The target was TsaE from Clostridia, a protein involved in making the tRNA modification threonylcarbamoyladenosine. Its site combined short helical stretches, loops and part of a strand, mixing acidic side chains with aromatic and aliphatic ones and the occasional arginine.

The target sequence, possibly one domain of the protein, was: MKSVTVTHSPEETMAVAYDLAPVAEKRRYVCLTGGLGAGKTVFTSGLVQALCPECLELVHSPTFAIVNEYLGKNQNVFHFDLYRIRSADDLYSTGFYDYEERRGVIVAEWSDLFAECFPPESVFVKIETTGENERTVTVEYKD

The starting design, a 93-residue minibinder that met the site with two helices, was: SEEVERRYREYLEAKERLRTEPKGYARQERVLVARLDELERRLAAAARGDGAERRRLQRQIAEVERQLRPVYRVFAGKAQELWAAFGEYRAAQ

Modelled complex:
Amino acid sequence: MKSVTVTHSPEETMAVAYDLAPVAEKRRYVCLTGGLGAGKTVFTSGLVQALCPECLELVHSPTFAIVNEYLGKNQNVFHFDLYRIRSADDLYSTGFYDYEERRGVIVAEWSDLFAECFPPESVFVKIETTGENERTVTVEYKD
Amino acid sequence: SEEVERRYREYLEAKERLRTEPKGYARQERVLVARLDELERRLAAAARGDGAERRRLQRQIAEVERQLRPVYRVFAGKAQELWAAFGEYRAAQ
């Protein structure tokens, strides 16, 4: 499955993520790619709004934190910022491979460098800046 | 059950192999990561109004990342083994 959506505001980008939440919940892993400032954290906010809305105001890019945990009554979201990870040793050291046993949706802001290291059933999301207030959001997952 | 415990042990072994398998192309990795670090420092230092320089640096970064992907194919293969082992464990529960 592949879909391409052009958005013209952060709210529209959040809406794409909100509508994707049932798929993300079933497949568990969301790999977010896109350049700095492309809207990856805005997209994450849309998922959190659907899955654990009581945590929406907590959503922010992890700085030195490797993972932000958004723990809701009905669902959890584990938000990794791995965009700048450049080595396999660093990736392993993040604890990313300890979360598969946790209940929840794992959302990782990720470079293309390690895309092959995600589970094959993952949802892949690419967000590109294609105009001043325009983003192109590509969603892809294996059926 | 013994089957569930065996599959969980196999999953943990696959996870440990991911941790203990840093031996990819270590020299090649070091060279490319050092170049990537330099290019990103230059991009961070580039003037915001110098769009041509910033785009040039971004293209060079993308090319280095393209060269790094095959370096990590062994790690990626180990990660896929981990996901398969975890899947078998979950199916046995």

Nothing was tested at the bench; all structures and effects on binding came from computation. Each candidate was built on the current lead and compared with it. All changes were made in the binder.

The first candidate, with arginine in place of Tyr8 on the first helix and tryptophan in place of Phe86 on the second, was predicted to bind more tightly. Tyr8 had hydrogen-bonded to the target's Glu101, whereas the arginine found no steady partner. The tryptophan lay against target Glu100 and Glu101 as the phenylalanine had, and binder Arg73 gained a salt bridge to target Glu116. Neither change could be credited alone, and both were carried forward.

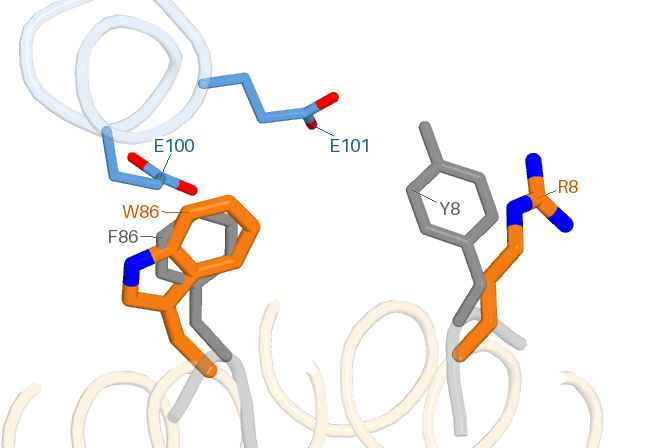
Tryptophan in place of Phe86 and arginine in place of Tyr8 are shown with target Glu100 and Glu101, with old side chains gray, new ones orange and target residues blue. These views use one predicted model apiece and draw its polar contacts as dashes; the discussion ignores those that don't recur across predictions.

With arginine in place of Tyr72 on the second helix, predicted affinity rose. The arginine kept the hydrogen bond to the backbone of target Arg86 and the contact with Leu113, but gave up the ring's packing against Arg86 and Phe114. The contacts did not explain the gain, though a positive charge may have suited the largely acidic site. This became the current lead.

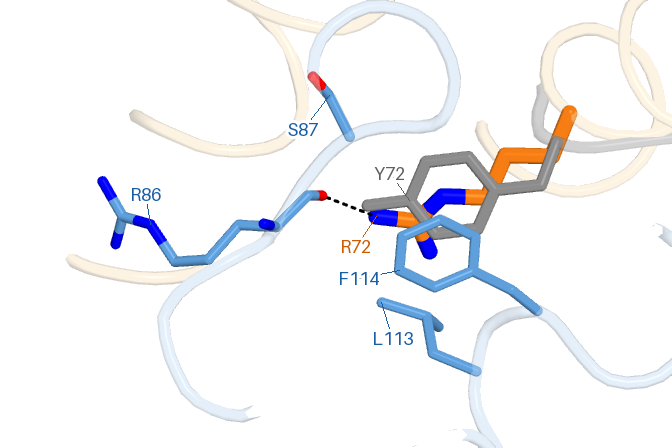
Arginine in place of Tyr72 is shown with target Arg86, Ser87, Leu113 and Phe114.

Asparagine in place of Asp37 on the first helix was predicted to be tolerated, with essentially no change in affinity. A salt bridge to target Arg86 became a hydrogen bond, while binder Arg30 paired with target Asp89. A neutral polar partner apparently sufficed here, but the current lead kept its aspartate.

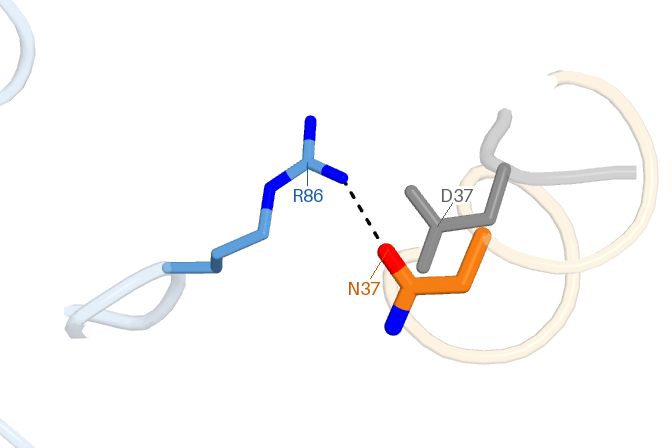
Asparagine in place of Asp37 is shown with target Arg86.

Histidine in place of Arg19 on the first helix, with glutamate in place of Arg66 and phenylalanine in place of Trp86 on the second, was predicted to be advantageous. His19 rested on target Tyr92 as the arginine had, position 66 still had no lasting contact, and the restored phenylalanine covered target Glu100 and Glu101. Binder Arg8 now formed a salt bridge to Glu101, while binder Lys15 lost its own. The contributions could not be separated, and all three changes entered the current lead.

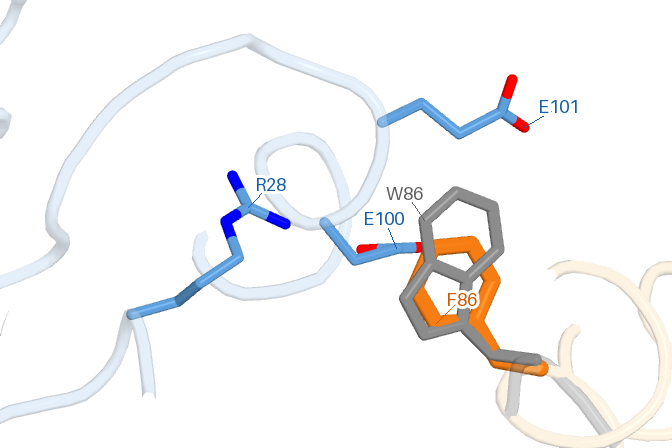
Phenylalanine in place of Trp86 is shown with target Arg28, Glu100 and Glu101.

Predicted affinity fell sharply with phenylalanine in place of Arg8 and, on the second helix, tyrosine in place of Phe75. The binder adopted a different pose. Position 8 exchanged its salt bridge to target Glu101 for packing on Glu116, and position 75 left target Ala88 and only grazed Leu36, Trp110 and Asp112. Either the lost charge or a hydroxyl added at a nonpolar contact might have been responsible.

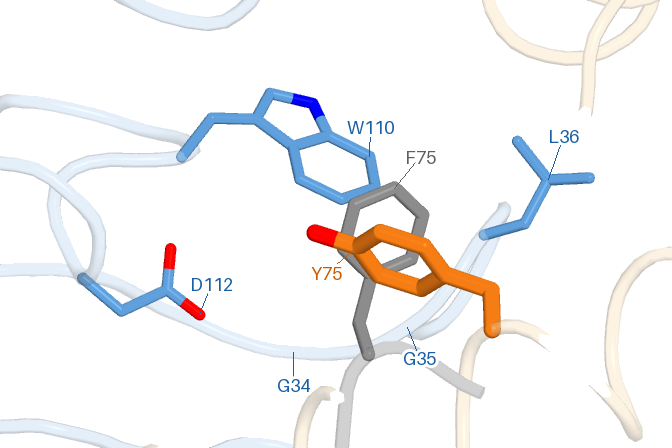
Tyrosine in place of Phe75 is shown with target Leu36, Trp110 and Asp112, the old binder laid onto the new pose.

A candidate with aspartate in place of Val33 on the first helix underperformed in silico. Valine had packed against target Arg86, and aspartate kept that contact and added a salt bridge. With binder Asp37 and Glu40 already pairing with that arginine, another carboxylate may have cost more in repulsion and lost hydration than it returned.

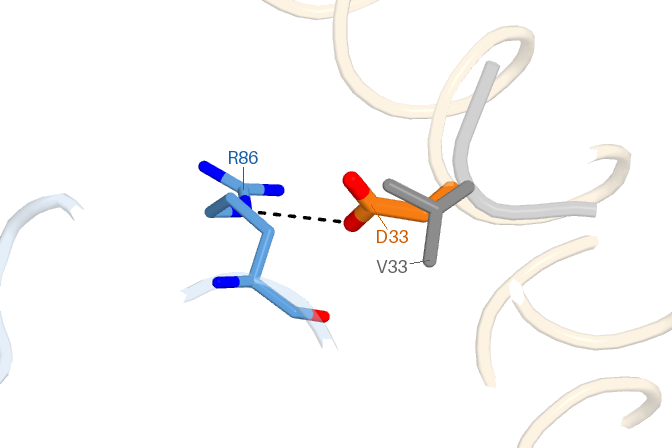
Aspartate in place of Val33 is shown with target Arg86.

Combining glutamate in place of His19, tyrosine in place of Ala76 on the second helix and arginine in place of Phe86 decreased predicted affinity. Glu19 stayed on target Tyr92, Tyr76 hydrogen-bonded to the backbone of target Leu113, and the new arginine formed salt bridges to target Glu100 and Glu121. However, binder Arg8, Tyr11 and Lys15 lost polar links to target Glu101, Glu100 and the Tyr97 backbone, respectively. Those losses on the first helix perhaps outweighed the gains.

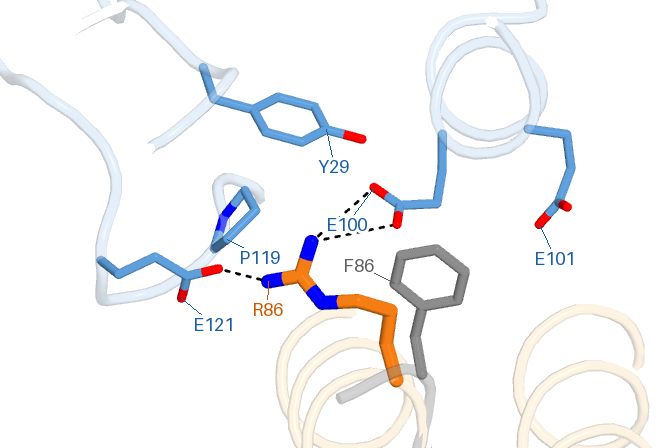
Arginine in place of Phe86 is shown with target Tyr29, Glu100, Glu101, Pro119 and Glu121.

Tyrosine in place of Arg30 on the first helix was predicted to be severely damaging. In the current lead the arginine formed a salt bridge to target Asp89; with tyrosine, the binder could not be placed reliably. This suggested that the charge pair, which a neutral ring cannot supply, helped to fix the pose.

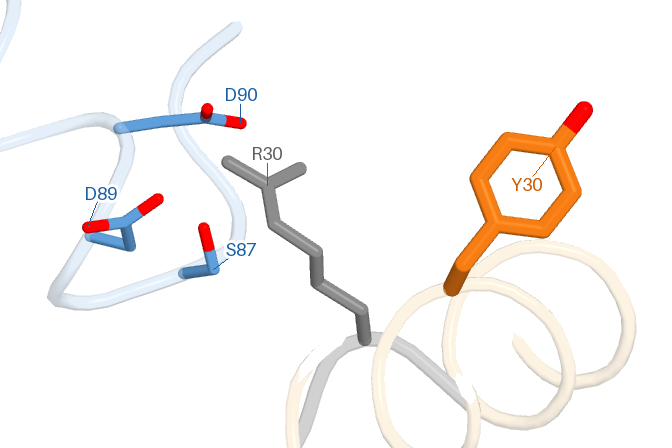
Tyrosine in place of Arg30 is shown with target Ser87, Asp89 and Asp90, the variant laid onto the earlier design's pose.

The next candidate had tyrosine in place of Leu18, glycine in place of Ala26 and phenylalanine in place of Arg30, all on the first helix, and was predicted to bind far more weakly. Again no trustworthy pose emerged. Leu18 had nestled against target Tyr92 and Tyr97, while Ala26 had no steady contact. Losing the pairing with target Asp89 might have sufficed, although crowding by tyrosine or loosening of the helix by glycine could have contributed.

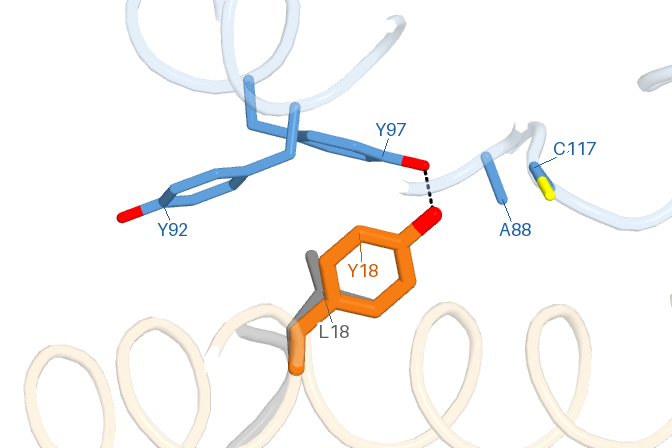
Tyrosine in place of Leu18 is shown with target Ala88, Tyr92, Tyr97 and Cys117.

With tyrosine in place of His19 and, on the second helix, phenylalanine in place of Gln80, predicted affinity decreased steeply. Position 19 remained against target Tyr92. The glutamine's hydrogen bonds to the backbone of target Glu116 and Phe118 gave way to a ring resting on Pro120. Since a phenyl ring cannot satisfy those backbone groups, this was the likelier cause, though it was not isolated.

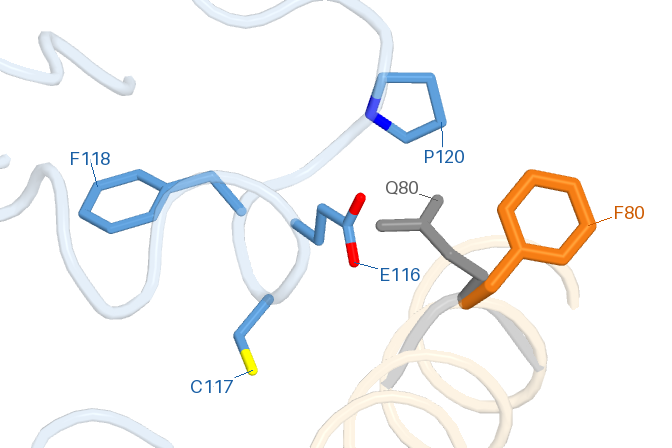
Phenylalanine in place of Gln80 is shown with target Glu116, Cys117, Phe118 and Pro120.

Glutamine in place of Glu40 on the first helix, with serine in place of Gly51 and leucine in place of Ala76 on the second, underperformed badly in silico. The salt bridge from position 40 to target Arg86 dwindled to a glancing contact, and position 51 stayed clear of the target. Leu76 met target Glu116 as alanine had, but binder Ala79 lost its hold on target Tyr97 and Cys117, and binder Tyr11 its hydrogen bond to Glu101. The lost charge and a bulkier residue propping the helix away were both plausible causes.

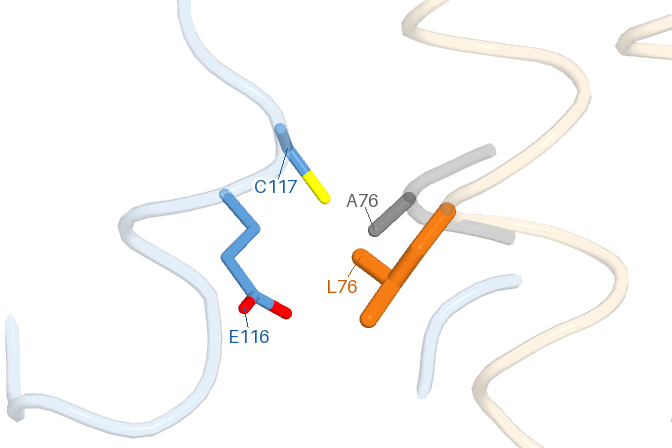
Leucine in place of Ala76 is shown with target Glu116 and Cys117.

A candidate with phenylalanine in place of Leu36 on the first helix was predicted to bind more weakly. The ring packed against target Arg86, which leucine had only brushed, and binder Arg72 and Phe75 gained contacts with the target's aromatic residues. The added packing left the decline unexplained.

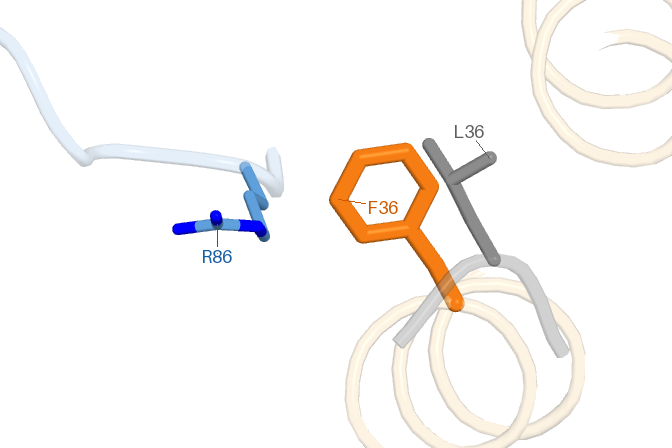
Phenylalanine in place of Leu36 is shown with target Arg86.

Predicted affinity fell with glutamine in place of Glu29 on the first helix. Both side chains lay against target Ser87 and hydrogen-bonded to the backbone of Ala88, so the contacts offered no explanation. A carboxylate may simply have been the stronger hydrogen-bond acceptor.

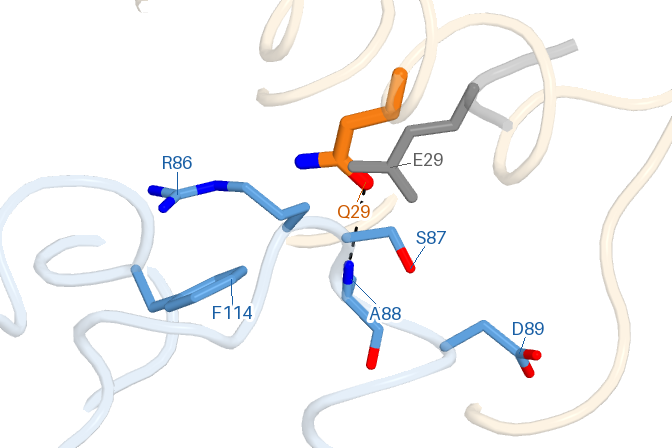
Glutamine in place of Glu29 is shown with target Arg86, Ser87, Ala88, Asp89 and Phe114.

Aspartate in place of Arg8 was predicted to be highly damaging. The salt bridge to target Glu101 disappeared. Binder Lys15 turned to that glutamate and abandoned target Glu100 and the Tyr97 backbone, while binder Tyr11 lost its hydrogen bond to Glu100. A negative charge facing the acidic loop probably disturbed the surrounding network.

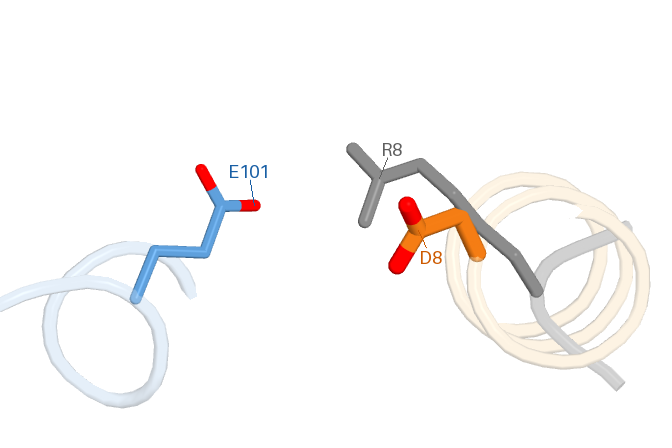
Aspartate in place of Arg8 is shown with target Glu101.

Glutamine in place of His19 together with leucine in place of Val33 underperformed in silico. Gln19 added a hydrogen bond to its packing on target Tyr92, and Leu33 reached target Ser87 as well as Arg86. These richer contacts did not account for the result, and neither change could be singled out.

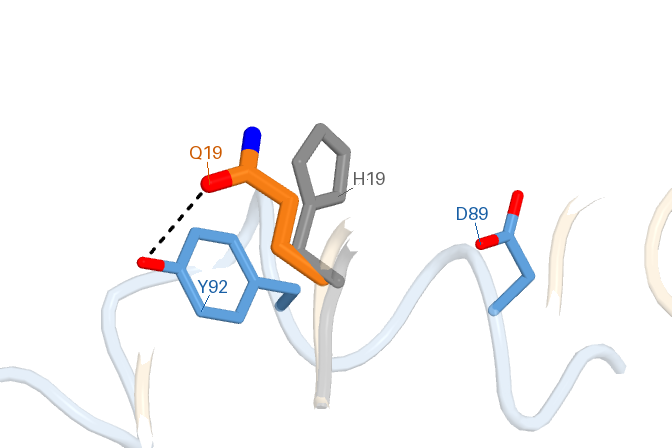
Glutamine in place of His19 is shown with target Asp89 and Tyr92.

With histidine in place of Arg8, isoleucine in place of Leu18 and phenylalanine in place of Leu36, predicted affinity decreased. His8 did not retain the salt bridge to target Glu101, Ile18 preserved the packing on target Tyr92 and Tyr97, and Phe36 scarcely reached target Arg86, which lost its pairing with binder Glu40. The missing salt bridges were a plausible cause, and Phe36 had already been unfavorable alone.

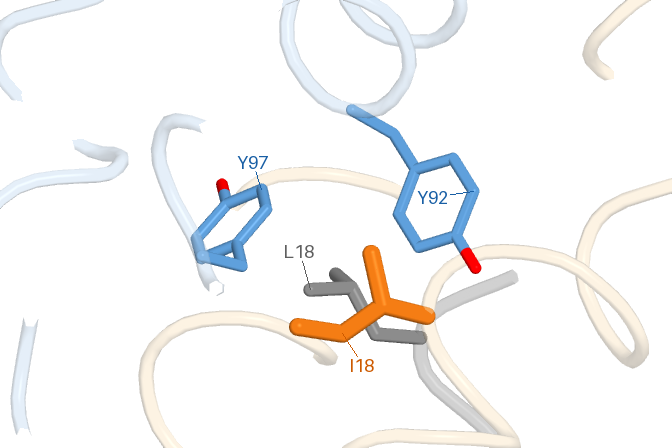
Isoleucine in place of Leu18 is shown with target Tyr92 and Tyr97.

The best design overall was the fourth candidate, with arginine in place of Tyr8, histidine in place of Arg19, glutamate in place of Arg66 and arginine in place of Tyr72. It was predicted to bind far more tightly than the starting design, through a confidently modelled interface.

Its sequence was: SEEVERRRREYLEAKERLHTEPKGYARQERVLVARLDELERRLAAAARGDGAERRRLQRQIAEVEEQLRPVRRVFAGKAQELWAAFGEYRAAQ

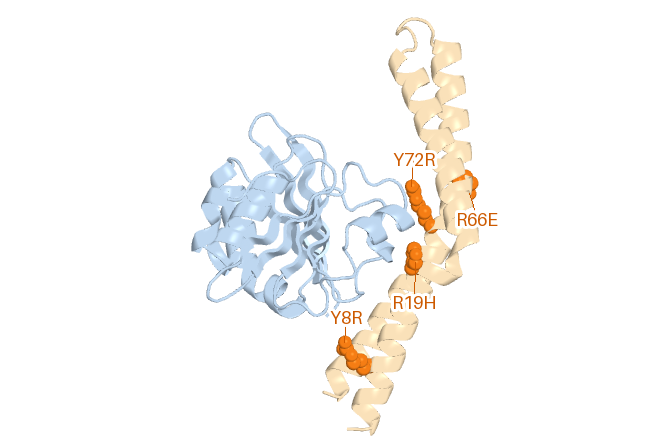
The whole final complex is shown with the target pale blue, the binder pale orange and the side chains that differ from the start as orange spheres.

The predictions favored a nonpolar center bordered by matched charges. At the center, binder Leu18, Ala79, Leu82 and Trp83 gathered around target Tyr97, with His19 on target Tyr92 and Phe75 on target Ala88; Ala79, Leu82 and Trp83 were never varied. At the acidic edges, the favored binder residues were Arg8 facing target Glu101, supported by Tyr11 and Lys15, and Arg30 facing target Asp89. Around target Arg86, the predictions preferred the binder's arginine at 72, valine at 33, leucine at 36 and glutamate at 40, with aspartate or asparagine at 37. They also favored binder Glu29 and Gln80 for bonding to the target backbone, and a small residue at 76, although the evidence at 40, 76 and 80 came only from combined changes. They argued against an acid at binder positions 8 or 33, a ring at 30, 36 or 80, and adding contacts for their own sake.